How can a helical binder satisfy a surface that mixes glycine-rich stretches, histidines, charged groups and a few nonpolar side chains? Any polar group it covers gives up water and needs a new partner. Here the target is a bacterial dinitrogenase iron-molybdenum cofactor biosynthesis domain-containing protein, faced by a 90-residue minibinder.

Target: MKICIPILQQNGFDSPISSHFGQASGFALIDEETNTLSFLLNSGTHHGGTKTPAELIAEAGANVVLCGGLGVKAVHLFEQYGIHVYNQASGTVAEVLKAYKAGQLPEATDATACQHHAH

Starting binder: SRNERILRALLEEFEYYMWYYYMDLLRATGDEGLYPYYEPLSREFEDELERLFRRSGGRMTREEMEDAMYKLMDDFMVELTGINRRRQRQ

A model of the two together, with the target as the first chain:
């Protein structure tokens, strides 16, 4: 199982996560079978790529995304790729992984992705 | 009001982010025919941020407005890239 977390800068397991996956400088990938941490660049903003972040993450073989928040249409796109999204994460990669494994992060749904102060 | 000024500043920032993303797609694909889809889509997303602000009675904090803007930017990228991909298949 591979877990993907948007990050602000690479600092191993101490990498601070990005609040929003589309604004991340890159992504941390955790392969739980090999206990390895690797990084992807967010090429959709800098290098002429035509791939969304969701497509990049799916091609990397990720099964789960842990993030601060993302748009409802982005959640649906991940679901079309068979990727489970958990939101409301904060802190470092290490802290987010701990929170996920403790069952402390909600799975993103239309309700949790749309929860804002409009009404 | 102060919140109105914050909203206007964030709308300018949002327009910049959406334009920059469009330019990346244009550079990657050369699809100049994407612009007629980009322009109304960007207006739709700006209007949605303003609509959220109005529905709050103008009481969204800066942090709440920024959060909404970044979530909308995620969705804008999904929508525009989807349009671009469909055009490239033709």
């Amino acid at each position: 199982m591979k877990i993907c977390i948007p990050i602000l800068q690479q600092n191993g397991f101490d990498s601070p996560i990005s609040s929003h996956f589309g604004q991340a400088s890159g992504f941390a990938l955790i392969d739980e079978e090999t206990n390895t941490l690797s990084f992807l660049l967010n090429s959709g903003t800098h290098h002429g790529g035509t791939k969304t972040p969701a497509e990049l993450i799916a091609e990397a073989g990720a099964n789960v995304v842990l993030c601060g928040g993302l748009g409802v249409k982005a959640v649906h796109l991940f679901e079309q790729y068979g990727i489970h999204v958990y939101n409301q994460a904060s802190g470092t990669v290490a802290e987010v992984l701990k929170a996920y494994k403790a069952g402390q992060l909600p799975e993103a749904t239309d309700a949790t992705a749309c929860q804002h102060h409009a009404h | 009001s102060r919140n109105e000024r914050i909203l206007r500043a964030l709308l300018e920032e949002f327009e910049y982010y959406m334009w920059y993303y469009y330019m990346d797609l244009l550079r990657a694909t050369g699809d100049e025919g994407l612009y007629p889809y980009y322009e109304p889509l960007s207006r739709e997303f700006e209007d949605e941020l303003e609509r959220l602000f109005r529905r709050s009675g103008g009481r969204m904090t800066r942090e709440e407005m920024e959060d909404a803007m970044y979530k909308l930017m995620d969705d804008f990228m999904v929508e525009l890239t989807g349009i671009n991909r469909r055009r490239q298949r033709q």

All structures and effects on binding come from computation, not experiment. Each round mutates the working design, the best binder so far, and is compared with it.

## Round 1

Problem: What does Ala28Tyr/Arg55Trp do?

Solution: The modelled interaction gets weaker, so the start stays. Ala28 in helix 1 rests against target Gly48, while Arg55 in helix 2 has no lasting partner. The bulky rings may fit poorly, but the variant cannot be placed reliably.

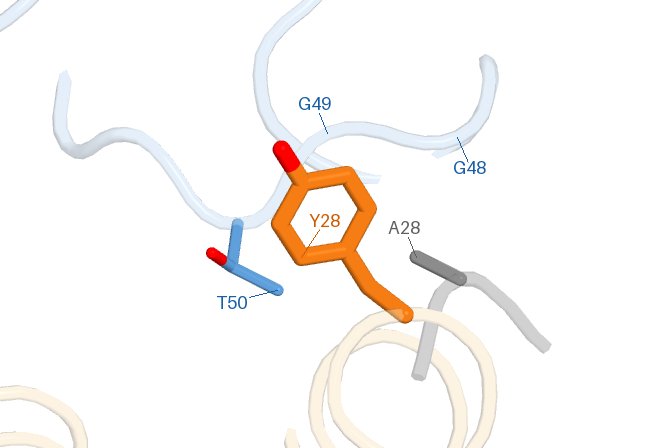
Ala28Tyr, old side chain gray and new orange, with target Gly48, Gly49 and Thr50 in blue. Dashes in these pictures mark polar contacts in a single prediction; some don't hold up in repeat predictions, and the text doesn't count them.

## Round 2

Problem: How does Tyr20Asp/Glu79Asp fare?

Solution: A much stronger modelled interaction makes this the working design. In helix 3, the shorter Asp79 keeps the salt bridge to target Lys73. Position 20 in helix 1 has no steady contact either way, and Ala28 leaves target Gly48. These contacts do not explain the gain.

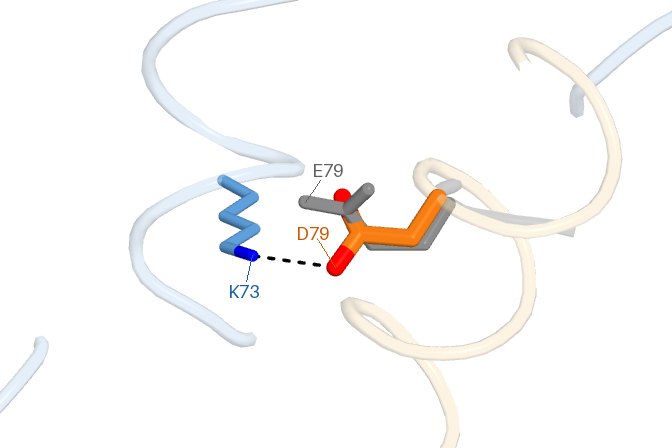
Glu79Asp beside target Lys73.

## Round 3

Problem: What follows from Lys71Ser/Arg85Tyr?

Solution: The modelled interaction becomes much weaker, and both helix 3 mutations are dropped. Lys71 lies along target Gly69, Leu70 and Gly71, whereas serine only grazes the last two. Tyrosine gives up Arg85's hydrogen bond to the target's Thr50 backbone and its salt bridge to Glu55. Either loss could matter.

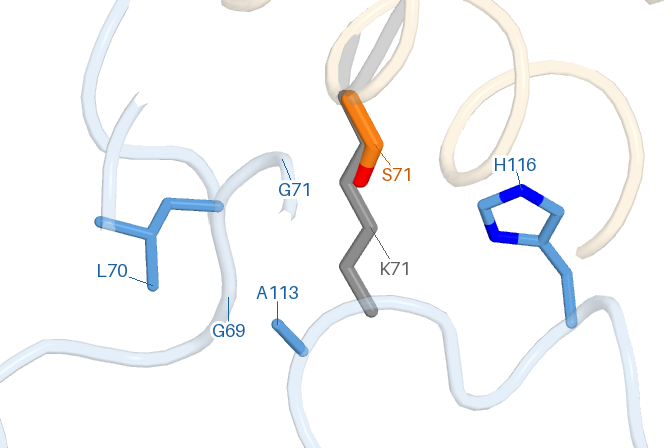
Lys71Ser with target Gly69, Leu70 and Gly71.

## Round 4

Problem: How does Asp67His/Arg85Met compare?

Solution: It is set aside with a far weaker modelled interaction. Asp67 in helix 3 originally meets target His20, and methionine cannot replace Arg85's polar bonds. Without a dependable pose, the cause stays open.

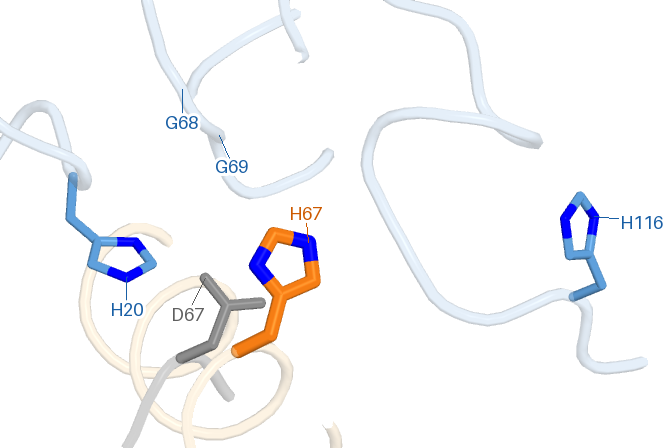
Asp67His near target His20 and His116.

## Round 5

Problem: What does Arg85Gln do alone?

Solution: The modelled interaction gets stronger, and Gln85 is kept. Its neutral amide still bonds to the target's Thr50 backbone and replaces the Glu55 salt bridge with a hydrogen bond. Binder Tyr21 also gains contact with target Thr45. Hydrogen bonding seems to matter more than charge at position 85.

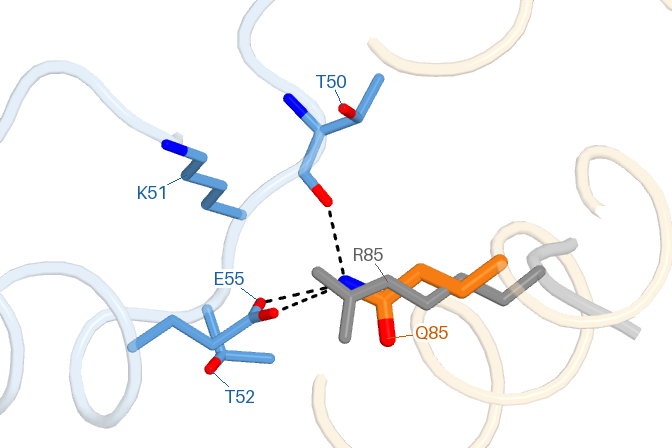
Arg85Gln with target Thr50 and Glu55.

## Round 6

Problem: What comes of Met77Glu/Gln85Arg?

Solution: The pair greatly weakens the modelled interaction and is dropped. Position 77 in helix 3 trades a faint contact with target Gly22 for faint ones with His47 and Pro53. Arg85 restores its salt bridge. Neither shift explains so large a loss.

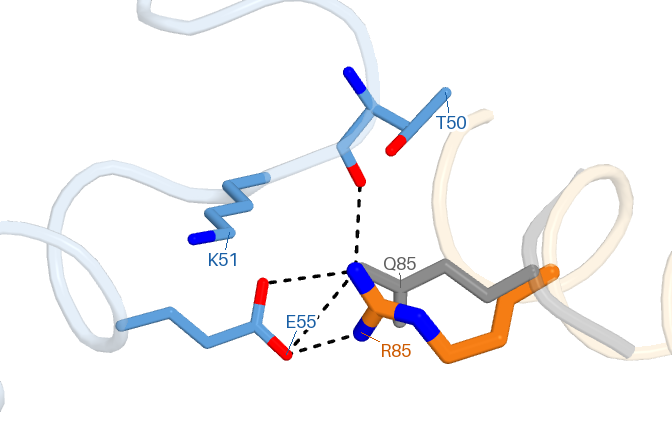
Gln85Arg with target Thr50, Lys51 and Glu55.

## Round 7

Problem: Where does Leu52Ile/Gln85Arg lead?

Solution: The modelled interaction weakens, leaving the working design unchanged. In helix 2, Leu52 skims target His117, while isoleucine settles against His116. Arg85 again pairs with target Glu55, and binder Tyr21 loses target Thr45. Undoing round 5 may contribute, but that effect is not isolated.

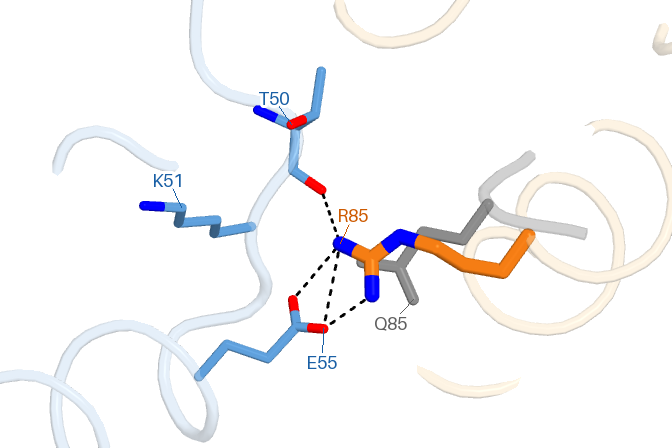
Gln85Arg beside target Thr50 and Glu55.

## Round 8

Problem: What happens with Asp67Glu/Val78Ile/Asp79Ala?

Solution: The modelled interaction is far weaker, and nothing is kept. Val78 nestles against target Lys73, Ala74 and Leu77, where isoleucine may be crowded. Alanine cannot form Asp79's salt bridge, and Glu67 lengthens a side chain near target His20. No reliable pose separates these possibilities.

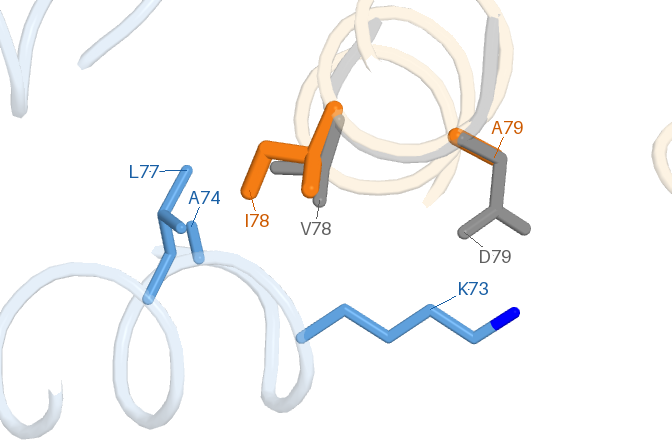
Val78Ile/Asp79Ala laid onto the earlier pose, with target Lys73, Ala74 and Leu77.

## Round 9

Problem: What is the effect of Asp67Val?

Solution: It makes the modelled interaction much weaker, so Asp67 stays. The aspartate only brushes target His20, yet with valine the binder has no convincing placement. Contacts do not explain this, though losing the charge or adding a β-branched residue to the helix might.

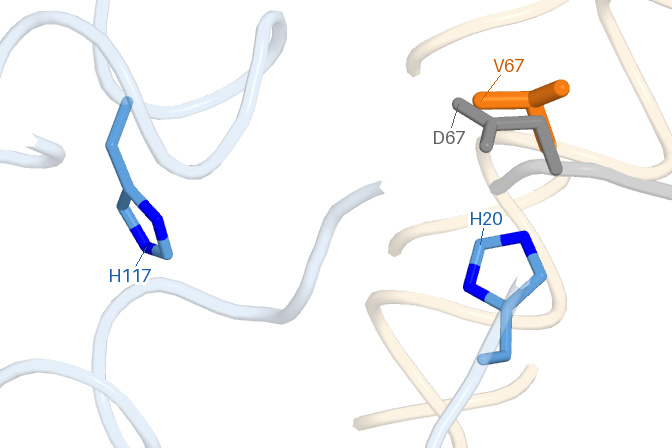
Asp67Val near target His20 and His117.

## Round 10

Problem: How does Asp67Tyr/Asp74Gln perform?

Solution: The modelled interaction weakens sharply, and both are discarded. Asp74 touches target Leu70 and accepts backbone hydrogen bonds from Gly22 and Gly71. Glutamine may be too long for that arrangement, but the pose is uncertain and losing Asp67 could suffice.

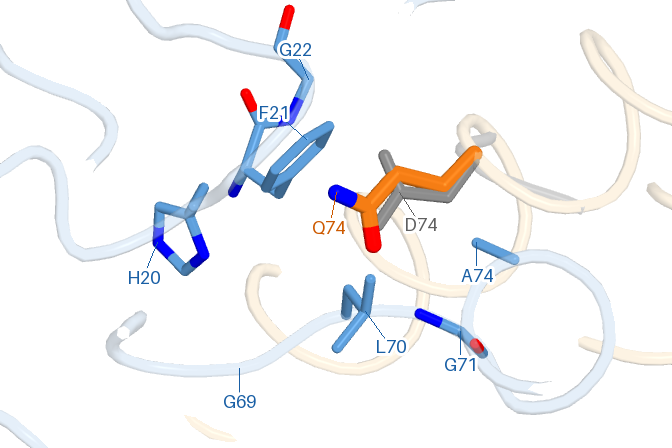
Asp74Gln laid onto the earlier pose, with target Gly22, Leu70 and Gly71.

## Round 11

Problem: What does Phe45Tyr/Asp75Asn/Gln85Arg change?

Solution: The modelled interaction stays about level, so the working design stands. Either ring at position 45 in helix 2 grazes target Lys73. Asn75 keeps backbone bonds to target Val72 and Lys73 but loses Ala74, while Arg85 regains its salt bridge. Binder Asp74 and Val78 lose target Gly22 and Leu77, respectively, with little net effect.

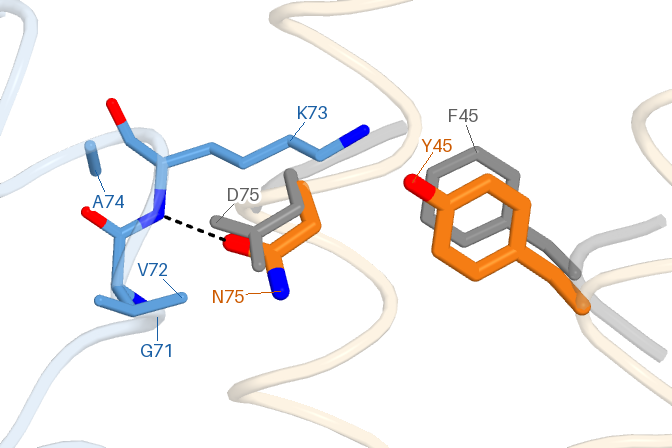
Phe45Tyr/Asp75Asn with target Val72, Lys73 and Ala74.

## Round 12

Problem: What results from Tyr16Arg/Asp75Asn?

Solution: The modelled interaction strengthens, and both carry forward. Asn75 again forgoes the bond to target Ala74, binder Tyr21 leaves target Thr45, and position 16 in helix 1 has no steady partner before or after. The gain may come from something these contacts miss, such as charge balance in this acidic binder.

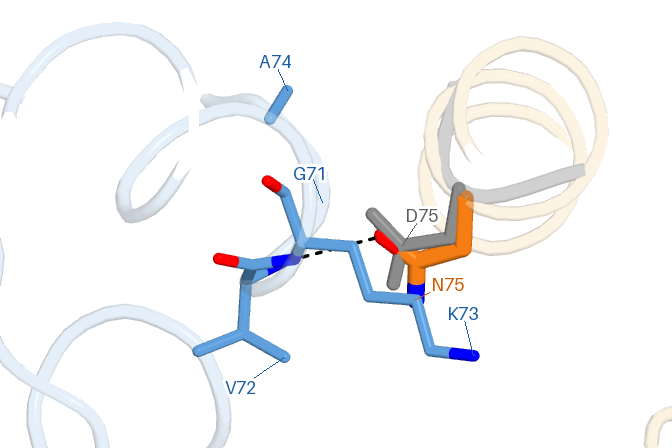
Asp75Asn with target Gly71 through Ala74.

## Round 13

Problem: How does Asp74Glu/Asp79Asn turn out?

Solution: With the modelled interaction much weaker, both aspartates stay. Glutamate would extend the carboxylate that bonds to the target's Gly71 backbone, and asparagine removes the charge facing target Lys73. Either is a plausible cause, though no trustworthy pose emerges.

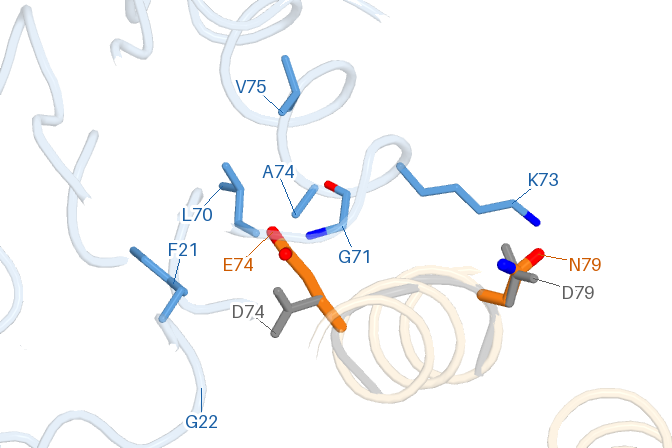
Asp74Glu/Asp79Asn laid onto the earlier pose, with target Gly22, Gly71 and Lys73.

## Round 14

Problem: What does Leu25Gln/Asn75Asp/Val78Trp bring?

Solution: The modelled interaction gets far weaker, and none is retained. Leu25 in helix 1 normally leans on target Thr50, and tryptophan may overfill Val78's place by target Ala74 and Leu77. Asp75 is a less likely cause, since earlier working designs carry it. The new pose is unresolved.

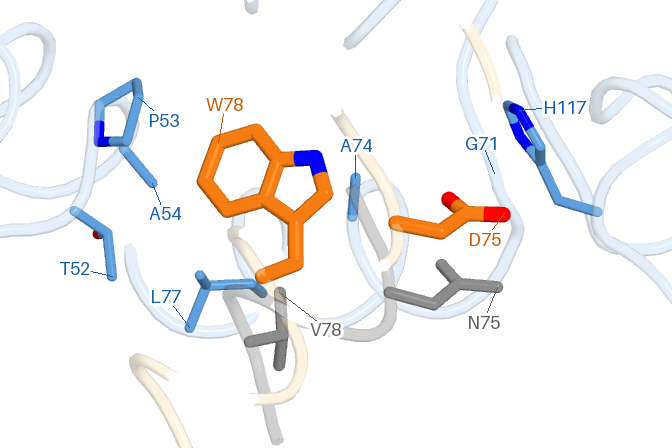
Asn75Asp/Val78Trp with target Thr52, Gly71, Ala74 and Leu77.

## Round 15

Problem: How does the binder respond to Arg27Tyr/Asn75Tyr?

Solution: Its modelled interaction weakens greatly, and the pair is dropped. Arg27 in helix 1 has no regular target partner, whereas Asn75 bonds to the target's Val72 and Lys73 backbone. A ring probably cannot reproduce that close approach, although the variant's placement is uncertain.

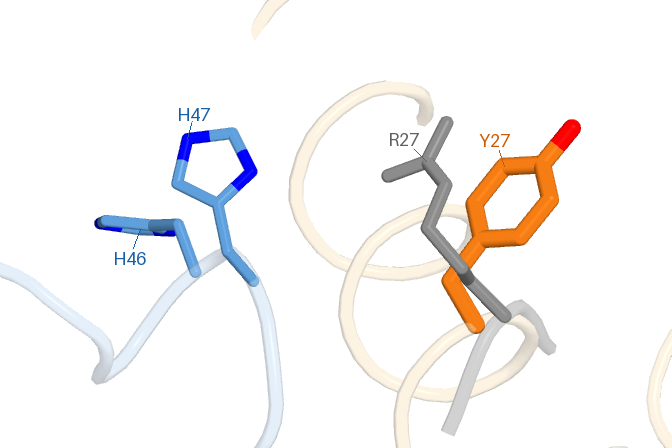
Arg27Tyr laid onto the earlier pose, near target His46 and His47.

## Round 16

Problem: What is the outcome of Phe45Tyr/Met77Glu/Arg89Ala?

Solution: The modelled interaction grows stronger, and all three join the working design. Tyr45 brushes target Lys73, position 77 exchanges packing against target Pro53 for a light touch on His46, and position 89 remains without a steady partner. Binder Tyr17 now meets target His46, and Tyr21 meets both Thr45 and His46, suggesting an indirect benefit through helix 1.

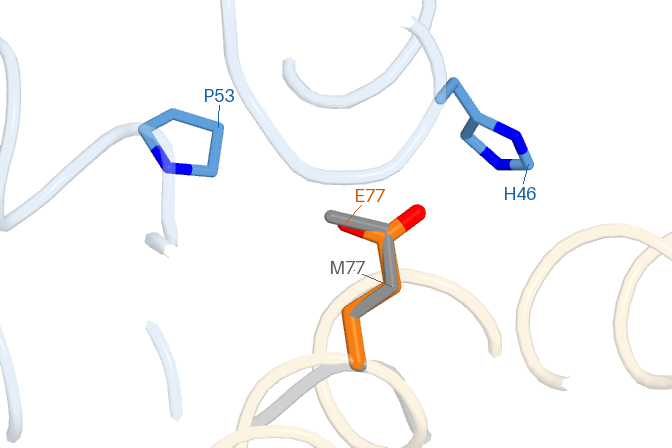
Met77Glu with target His46 and Pro53.

## Round 17

Problem: What does Tyr21Asn/Asp67Thr/Asn75Tyr do?

Solution: A much weaker modelled interaction rules it out. It removes the tyrosine that hydrogen-bonds to target Thr45 and covers His46, the aspartate near target His116, and the amide that bonds to target Val72 and Lys73. No firm pose results, and any of the three could contribute.

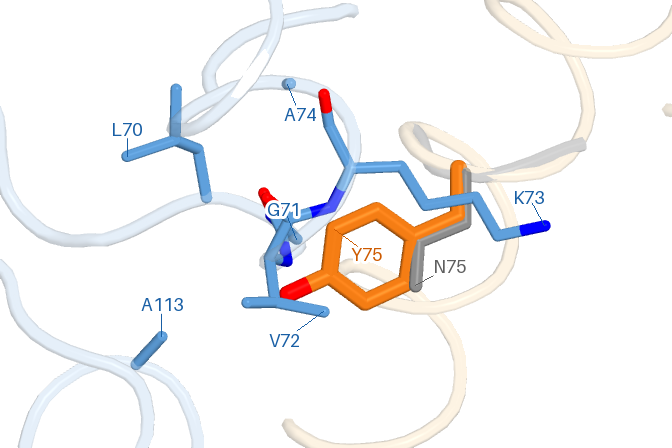
Asn75Tyr laid onto the earlier pose, with target Gly71, Val72 and Lys73.

## Round 18

Problem: How does Gln85Arg fare by itself?

Solution: The modelled interaction is essentially unchanged, and Gln85 stays. Both residues bond to the target's Thr50 backbone and reach Glu55, arginine through a salt bridge. Glutamine's earlier advantage apparently depends on the surrounding sequence.

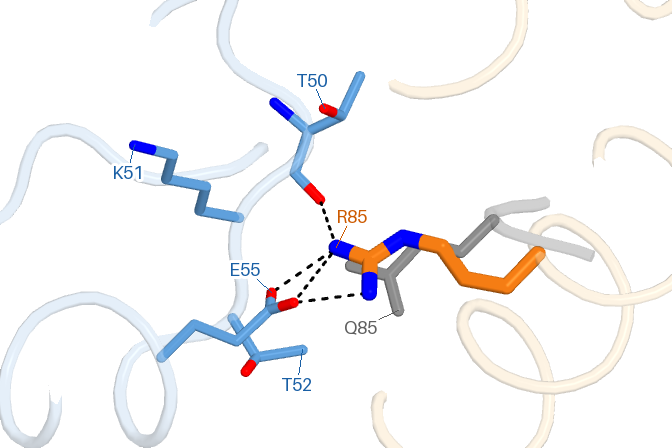
Gln85Arg with target Thr50, Thr52 and Glu55.

## What the target wants

The best design comes from round 16. It carries Tyr16Arg/Tyr20Asp/Phe45Tyr/Asp75Asn/Met77Glu/Glu79Asp/Arg85Gln/Arg89Ala, with a confidently predicted interface and a far stronger modelled interaction than the start.

Final binder: SRNERILRALLEEFERYMWDYYMDLLRATGDEGLYPYYEPLSREYEDELERLFRRSGGRMTREEMEDAMYKLMDNFEVDLTGINQRRQAQ

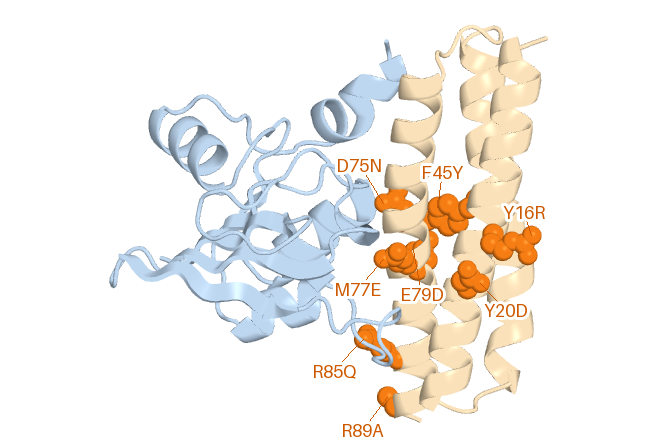
The final complex, with the target pale blue, the binder pale orange and side chains changed from the start as orange spheres.

The predictions favor a helix 3 that offers short polar side chains to the target's backbone: aspartate at 74 for target Gly22 and Gly71, and asparagine or aspartate at 75 for target Val72 and Lys73. Around them, they favor the long Lys71 against target Leu70, a compact Val78, an acid at 79 for target Lys73, and glutamine or arginine at 85 for target Thr50 and Glu55. Helix 1 adds Tyr17, Tyr21, Asp24 and Leu25 along the target loop bearing Thr45, His46 and Thr50.

They also favor keeping binder Asp67 despite its slight contact. Variants with large rings at 75 or 78, longer side chains at 74 or neutral ones at 79 all have much weaker predicted binding. Those substitutions are best avoided, although each is seen only alongside other mutations.